User: A loop tryptophan stands out at this site on the DUF6922 domain-containing protein from the Microgenomates group.

The target sequence: MSNQTLPEYVTKYFWGDDLSQLSLENNESYIVQTILNIGDQQAVKWLLSAVDRSSIINRLPQLKLTPQSANFWNIYLS

The starting nanobody: QVKLEESGGGLVQAGGSLRLSCAASGRTDSIYQAGWFRQTPGKERELVAAINFAVGRIHYADSVKGRFTISRDNAKSTVYLQMNSLKPEDTAVYYCAALLFGDSDEYWGPGTQVTVSS

Predicted structure:
């Protein structure tokens, strides 16, 4: 069991979430979607170091992203 | 970009009600998440209520559960905070805030004072 504490520069985007229960193991899609939509460069860098690029690419069609964001991330991560 | 402006604050007796409005202009159809925060002098700003439009989730601080309700109008341009059963402890400056799709900046209103007299 990996018990990862999300850094503050990531958790700042999760208004009202119980941060003790927020983890990549249990909430990967939610965290990925949030950071891809509203994360700054630091949060994105963290995400790309913590989650496989191929996992993110495979999730993109299922995430709630603007068309511009979906296009950007498909290109950037390819 | 979005511009946020709060209204509806004022002086009210304990047990009373107020409805705060947060008028948004600009990219109002791009709001990912909105929230109400409050701050008393000498303390950090605290989350009161939040609504995440991407996942359809609402959160309330424990101190306001059952008394406050966050909502949004159908035009998606105004976020409300209905505050019932107000207590002197609810006295604070209330701020509206938003996070937008494709934008990592936090957008904040200038705040509105709520004063609850005992």
């Amino acid at each position: 069991m990996s018990n990862q504490t999300l850094p503050e520069y990531v958790t700042k985007y999760f208004w009202g979430d119980d941060l003790s229960q927020l983890s990549l193991e249990n909430n990967e899609s939610y965290i990925v979607q949030t950071i891809l939509n509203i994360g700054d460069q630091q949060a994105v860098k963290w995400l790309l170091s913590a989650v496989d690029r191929s996992s993110i690419i495979n999730r993109l069609p299922q995430l709630k992203l603007t068309p511009q964001s979906a296009n950007f991330w498909n290109i950037y991560l390819s | 970009q979005v511009k946020l402006e709060e209204s509806g604050g004022g002086l009210v007796q304990a047990g009373g009600s107020l409805r705060l409005s947060c008028a948004a202009s600009g990219r109002t159809d791009s709001i990912y998440q909105a929230g109400w925060f409050r701050q008393t002098p000498g303390k950090e700003r605290e989350l009161v209520a939040a609504i995440n439009f991407a996942v359809g989730r609402i959160h309330y601080a424990d101190s306001v559960k059952g008394r406050f309700t966050i909502s949004r109008d159908n035009a998606k341009s105004t976020v409300y905070l209905q505050m019932n059963s107000l207590k002197p402890e609810d006295t604070a400056v209330y701020y509206c805030a938003a996070l937008l799709f494709g934008d990592s900046d936090e957008y904040w209103g200038p705040g509105t004072q709520v004063t609850v007299s005992s």

How do they meet?

Model: All structures and binding outcomes here are computed, not measured. Numbering runs sequentially along each chain, without an antibody scheme. Target Trp15 lies against binder Gln33, Phe37, Leu47, Ala97 and Leu99. The binder's CDR2 loop meets target Gly16, Asp17 and Tyr30, while CDR1 and CDR3 cover target Asn37 and Ile38.

User: Binder His59, in CDR2, rests on target Gly16 and hydrogen-bonds to its backbone. Is binding stronger or weaker with His59 to Leu?

Model: Much weaker, by prediction. No reliable pose emerges, but leucine cannot make that side-chain hydrogen bond and may suit the polar loop poorly. The starting design remains the current lead.

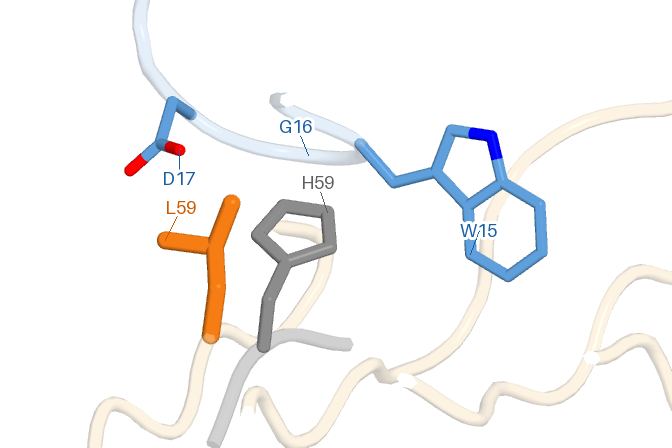
Binder His59 (gray) to Leu (orange), with target Trp15, Gly16 and Asp17 in blue. Here and below, any dashes link polar atoms that lie close in one sampled model; the text counts only contacts that most of the models share.

User: Binder Gln33, in CDR1, touches target Trp15 and bonds to the Tyr13 backbone. Binder Ala54, in CDR2, grazes the target's own Gln33 and Lys64. Do Gln33 to Glu and Ala54 to Ser together enhance binding?

Model: Yes, predicted binding is enhanced, making this the current lead. Glu33 hydrogen-bonds to the backbone of target Trp15, while Ser54 bonds to target Gln33 and, through its backbone, Lys64. Binder Tyr32 also gains a bond to target Gln33, though binder His59 loses its bond. Either mutation could explain the gain.

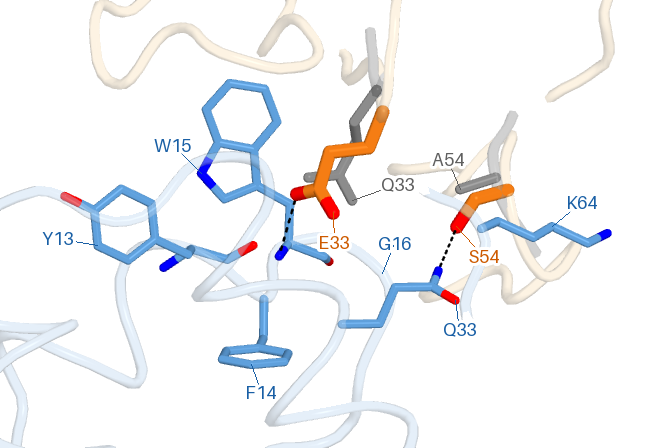
Binder Gln33 to Glu and Ala54 to Ser, with target Tyr13, Trp15, Gln33 and Lys64.

User: In CDR3, binder Phe101 lies against target Asn37 and Thr66. Does Phe101 to Tyr loosen the hold?

Model: No, the modelled hold becomes firmer, and Tyr101 is carried forward. It touches the same residues, so the contacts do not explain the improvement, though a hydroxyl may suit these polar neighbours.

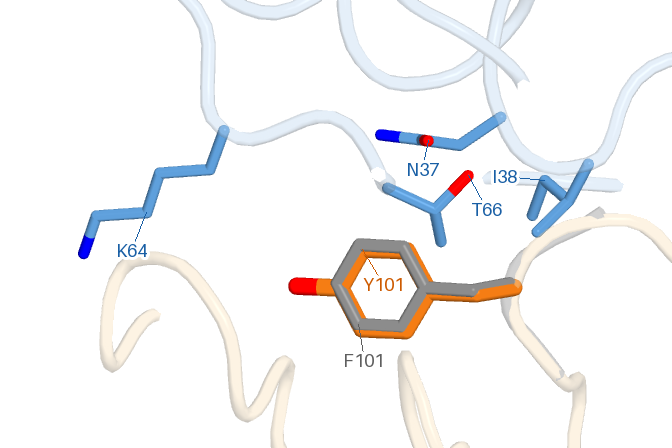
Binder Phe101 to Tyr, with target Asn37 and Thr66.

User: Binder Val55, in CDR2, leans on target Tyr30. Would Val55 to Asn disrupt binding?

Model: No, predicted binding looks undisturbed. Asparagine only brushes Tyr30, suggesting that this hydrophobic contact contributes little. The current lead keeps valine.

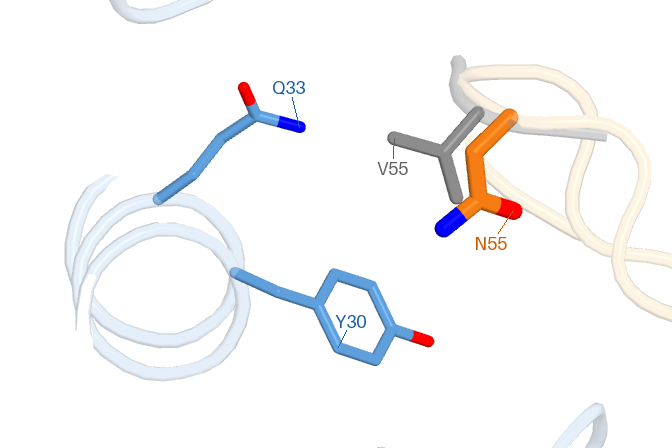
Binder Val55 to Asn, with target Tyr30 and Gln33.

User: Binder Ser54 bonds to target Gln33 and Lys64. Where does Ser54 to Glu land relative to the current lead?

Model: Far below it in the predictions. Glutamate forms a salt bridge with Lys64, but serine's bonds disappear, as does the bond from binder Tyr32 to target Gln33. A charge pair apparently cannot replace that compact network.

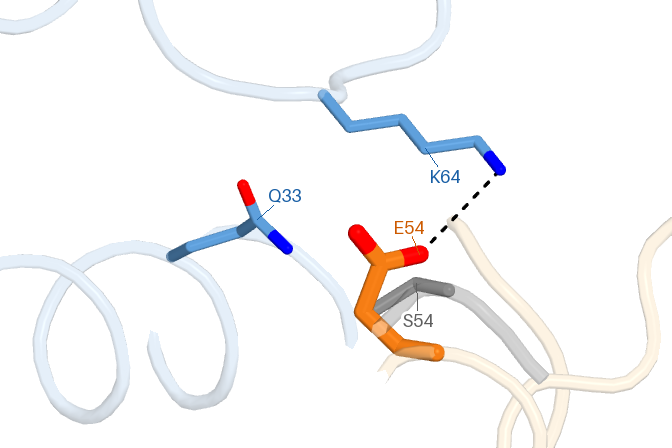
Binder Ser54 to Glu, with target Gln33 and Lys64.

User: Take that same serine, plus binder Ile58, which skims target Gly16. With Ser54 to Val and Ile58 to Thr, is binding stronger or weaker?

Model: Weaker, as modelled. Val54 rests against target Lys64 without serine's hydrogen bonds, binder Tyr32 again loses its bond to target Gln33, and Thr58 stays peripheral. The missing serine hydroxyl is a plausible cause, though the mutations are not separated.

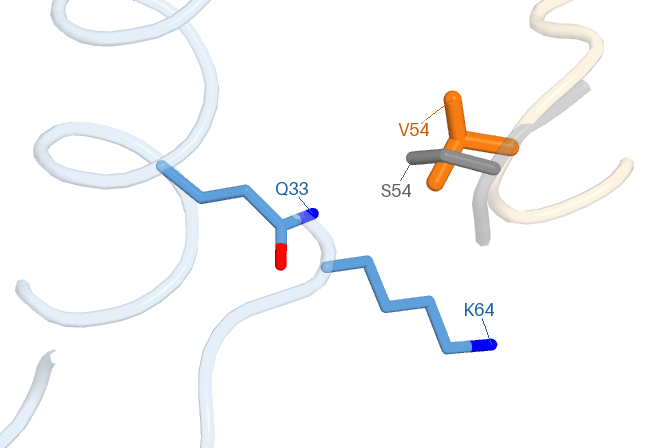
Binder Ser54 to Val, with target Gln33 and Lys64.

User: Binder Asn52, in CDR2, hydrogen-bonds to target Tyr30, and binder Ala97, in CDR3, touches target Trp15. Is binding enhanced by Asn52 to Phe with Ala97 to Val?

Model: No, it is predicted to be greatly diminished, with no dependable pose. Both replacements are larger, so either might crowd the interface.

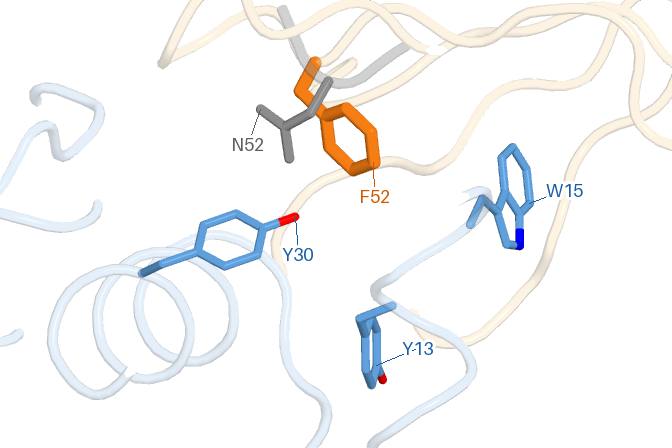
Binder Asn52 to Phe, with target Tyr13, Trp15 and Tyr30.

User: In CDR3, binder Leu99 nestles among target Tyr13, Trp15 and Ile38, while binder Asp103 hardly reaches target Asn37 and Ile38. Does Leu99 to Arg with Asp103 to Ser reduce the hold?

Model: Yes, the computed hold is sharply reduced. Arg99 keeps those neighbours and bonds to the backbones of target Lys12 and Tyr13, while Ser103 remains marginal. However, binder Tyr32 and Glu33 lose bonds to target Gln33 and Trp15, respectively. A charge in this hydrophobic patch may be costly, though Ser103 could share the blame.

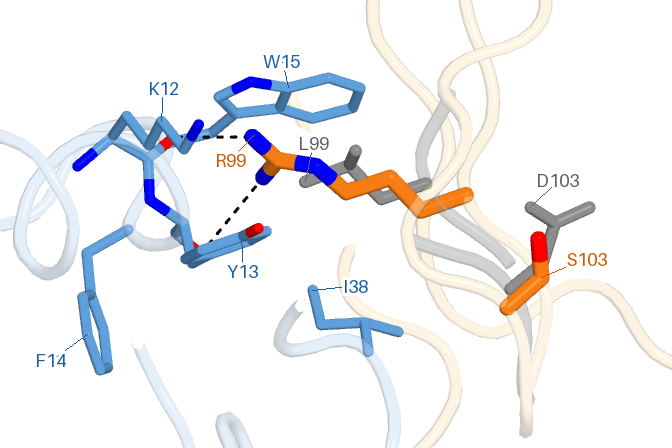
Binder Leu99 to Arg and Asp103 to Ser, with target Lys12, Tyr13, Trp15 and Ile38.

User: Would Leu99 to Phe, in that same patch, disrupt binding?

Model: No, it enhances predicted binding and joins the current lead. Phe99 still meets target Tyr13, Trp15 and Ile38, probably filling the space more fully. New hydrogen bonds also link binder Tyr32, Glu33 and Asp103 to the target backbone at Thr34, Gly16 and Asn37, respectively.

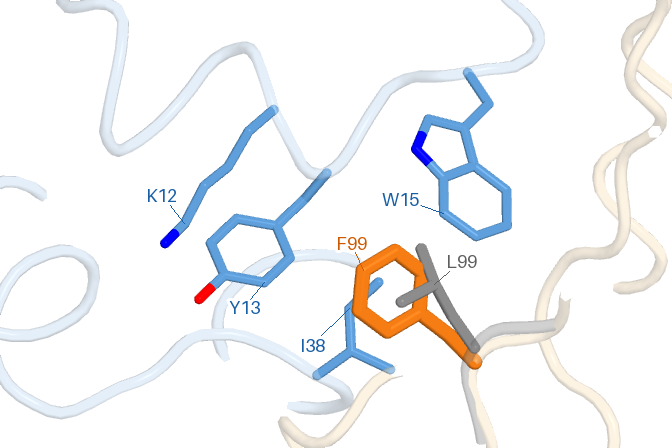
Binder Leu99 to Phe, with target Tyr13, Trp15 and Ile38.

User: Binder Tyr101 covers target Asn37 and Thr66. Where does Tyr101 to Arg land against the current lead?

Model: Far below it, by prediction. The binder cannot be placed with confidence, but a flexible, charged chain may be a poor substitute for the flat ring.

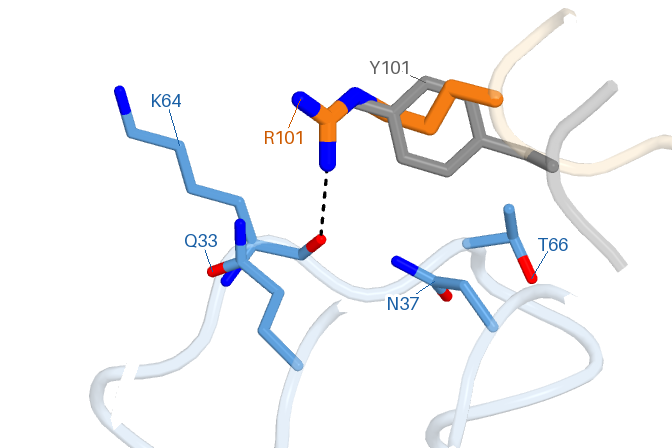
Binder Tyr101 to Arg, with target Asn37, Lys64 and Thr66.

User: Binder Gly35, in CDR1, just reaches target Trp15, and binder Ser104, in CDR3, touches target Asp40. Gly35 to Ser with Ser104 to Ile: stronger or weaker?

Model: Binding is expected to be far weaker. Without a trustworthy pose, crowding near Trp15 and a greasy side chain beside Asp40 are both only guesses.

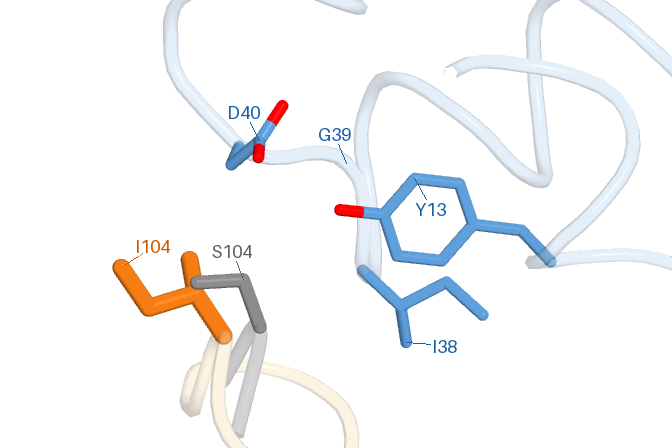
Binder Ser104 to Ile, laid onto the earlier design's pose, with target Gly39 and Asp40.

User: Binder Glu33 lies against target Trp15 and bonds to the backbone there and at Gly16. Is binding enhanced by Glu33 to Asp, together with Ser104 to Lys beside target Asp40?

Model: No, modelled binding is greatly diminished. Asp33 loses those bonds and only grazes the target, while Lys104 shifts to target Gly39. Aspartate may be too short to reach the loop, although lysine could also contribute.

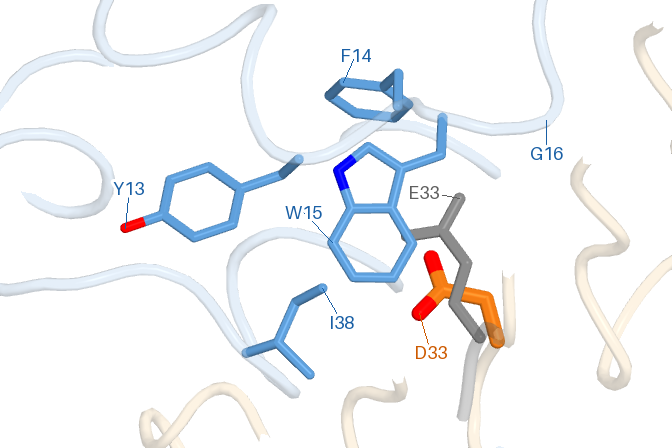
Binder Glu33 to Asp, with target Tyr13, Trp15, Gly16 and Ile38.

User: Binder Phe99 sits among target Tyr13, Trp15 and Ile38. Does Phe99 to Gln weaken the hold?

Model: Yes, the predicted hold is reduced. Glutamine hydrogen-bonds to Trp15 and the Tyr13 backbone but stops packing against Tyr13, and binder Glu33 loses its bond to Trp15. Hydrophobic packing seems worth more here than added polar bonds.

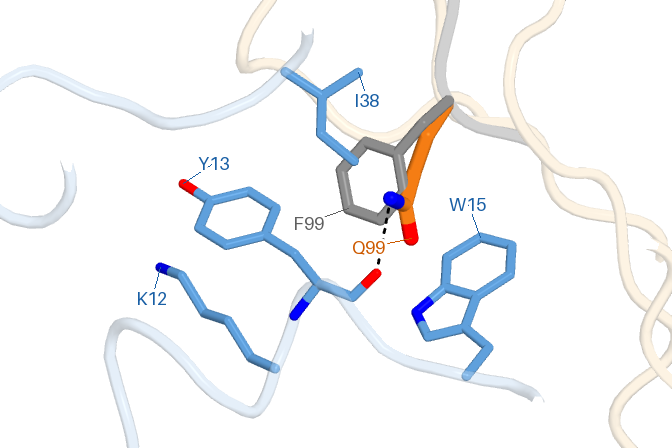
Binder Phe99 to Gln, with target Tyr13, Trp15 and Ile38.

User: Would Tyr101 to Asn, replacing the ring over target Asn37 and Thr66, disrupt binding?

Model: Yes, computed binding falls, though less than with arginine. Asn101 scarcely reaches either residue, and the backbone bond between binder Asp103 and target Asn37 disappears. The ring probably helps seat CDR3.

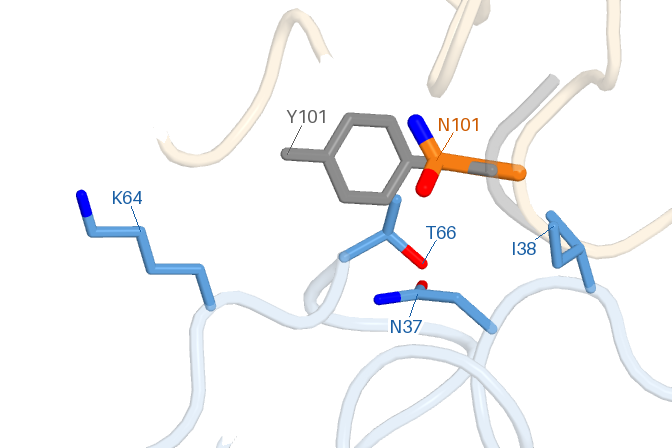
Binder Tyr101 to Asn, with target Asn37, Ile38 and Thr66.

User: Binder Ala34, in CDR1, lightly touches target Trp15. Where does Ala34 to Asn land when paired with Tyr101 to Lys, at that same ring?

Model: Far below the current lead in predicted binding, with no convincing pose. This echoes arginine at 101, hinting that positive charge is unwelcome there, but Asn34 may also hurt.

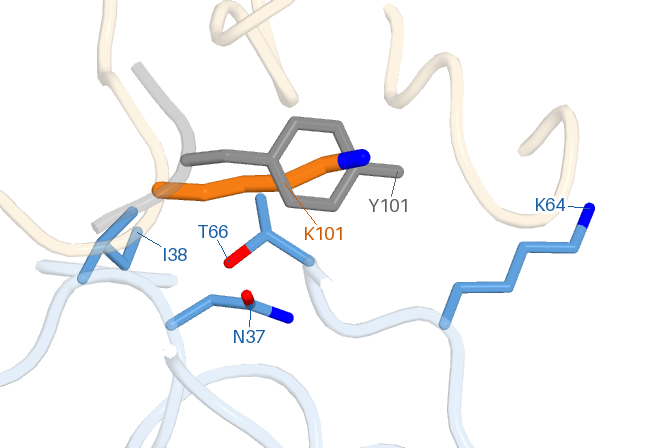
Binder Tyr101 to Lys, laid onto the earlier design's pose, with target Asn37, Lys64 and Thr66.

User: Binder Asn52 bonds to target Tyr30. Is binding stronger or weaker with Asn52 to Tyr alone?

Model: Much weaker, as predicted. Tyr52 contacts target Phe14 and Tyr30 and bonds to the Tyr13 and Trp15 backbones. Yet the Tyr30 bond is gone, and binder Glu33, Val55 and His59 lose interactions with target Gly16, Tyr30 and Asp18, respectively. A bulky ring likely displaces its neighbours, which would also fit the Phe52 design.

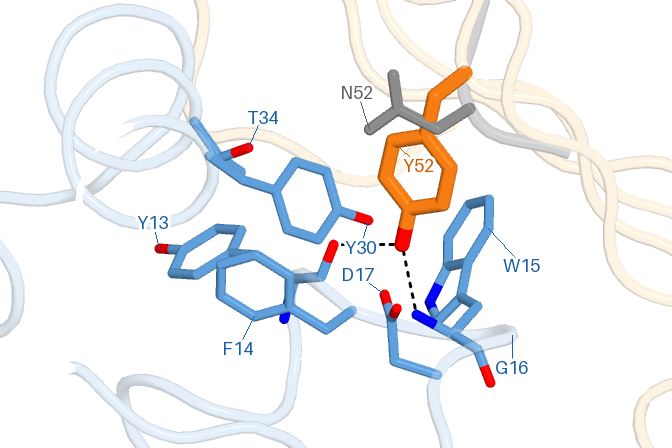
Binder Asn52 to Tyr, with target Tyr13, Phe14, Trp15 and Tyr30.

User: Binder Asp103 pairs backbone to backbone with target Asn37. Does Asp103 to Glu enhance binding?

Model: No, predicted binding is essentially unaltered. That bond is lost, while binder Ser104 gains bonds to the backbones of target Ile38, Gly39 and Asp40, perhaps compensating. The current lead keeps aspartate.

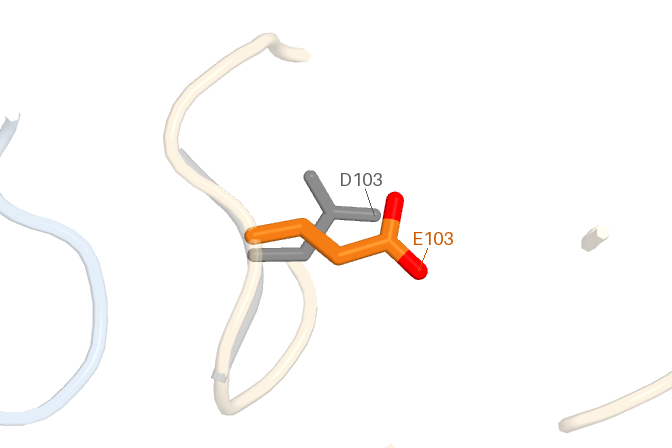
Binder Asp103 to Glu, with no target residue close enough to draw.

User: Which design is best overall?

Model: The one combining Gln33 to Glu, Ala54 to Ser, Leu99 to Phe and Phe101 to Tyr. It is predicted to bind far better than the start, with a confidently modelled interface.

Its sequence: QVKLEESGGGLVQAGGSLRLSCAASGRTDSIYEAGWFRQTPGKERELVAAINFSVGRIHYADSVKGRFTISRDNAKSTVYLQMNSLKPEDTAVYYCAAFLYGDSDEYWGPGTQVTVSS

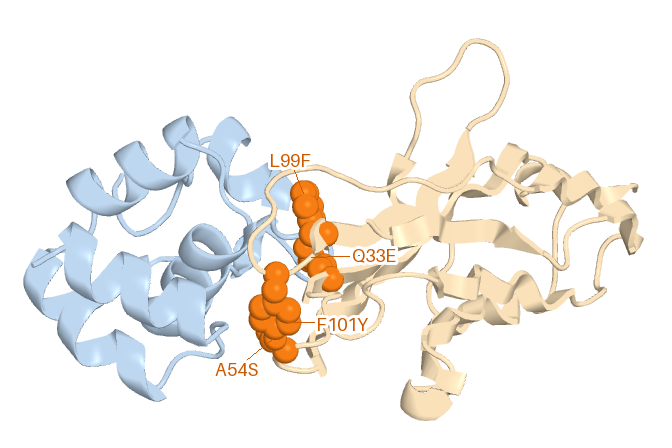
The final complex, with the target pale blue, the binder pale orange and the changed side chains as orange spheres.

User: What does this target want from a binder?

Model: The predictions favor a hydrophobic cradle for target Trp15, built from binder Phe37, Leu47, Ala50, Ala97 and Phe99. Phenylalanine at 99 outperforms leucine and glutamine, and tyrosine at 101 is preferred against target Asn37 and Thr66.

Around that core, they favor polar side chains that fit closely. Binder Glu33 reaches the backbone of the target's tryptophan loop, and small Ser54 joins binder Tyr32 in bonding to target Gln33, although the benefit of Glu33 and Ser54 is seen only as a pair. Binder Asn52 bonds to target Tyr30, binder Arg57 pairs with target Asp17, and binder His59 lies along the same target loop. Binder positions 55 and 103 tolerate the similar-sized replacements tried.

The predictions argue against rings at 52, glutamate at 54, leucine at 59, polar replacements at 99, and short or positively charged side chains at 101. A new hydrogen bond or salt bridge is not expected to help when it costs the packing and bonds around it.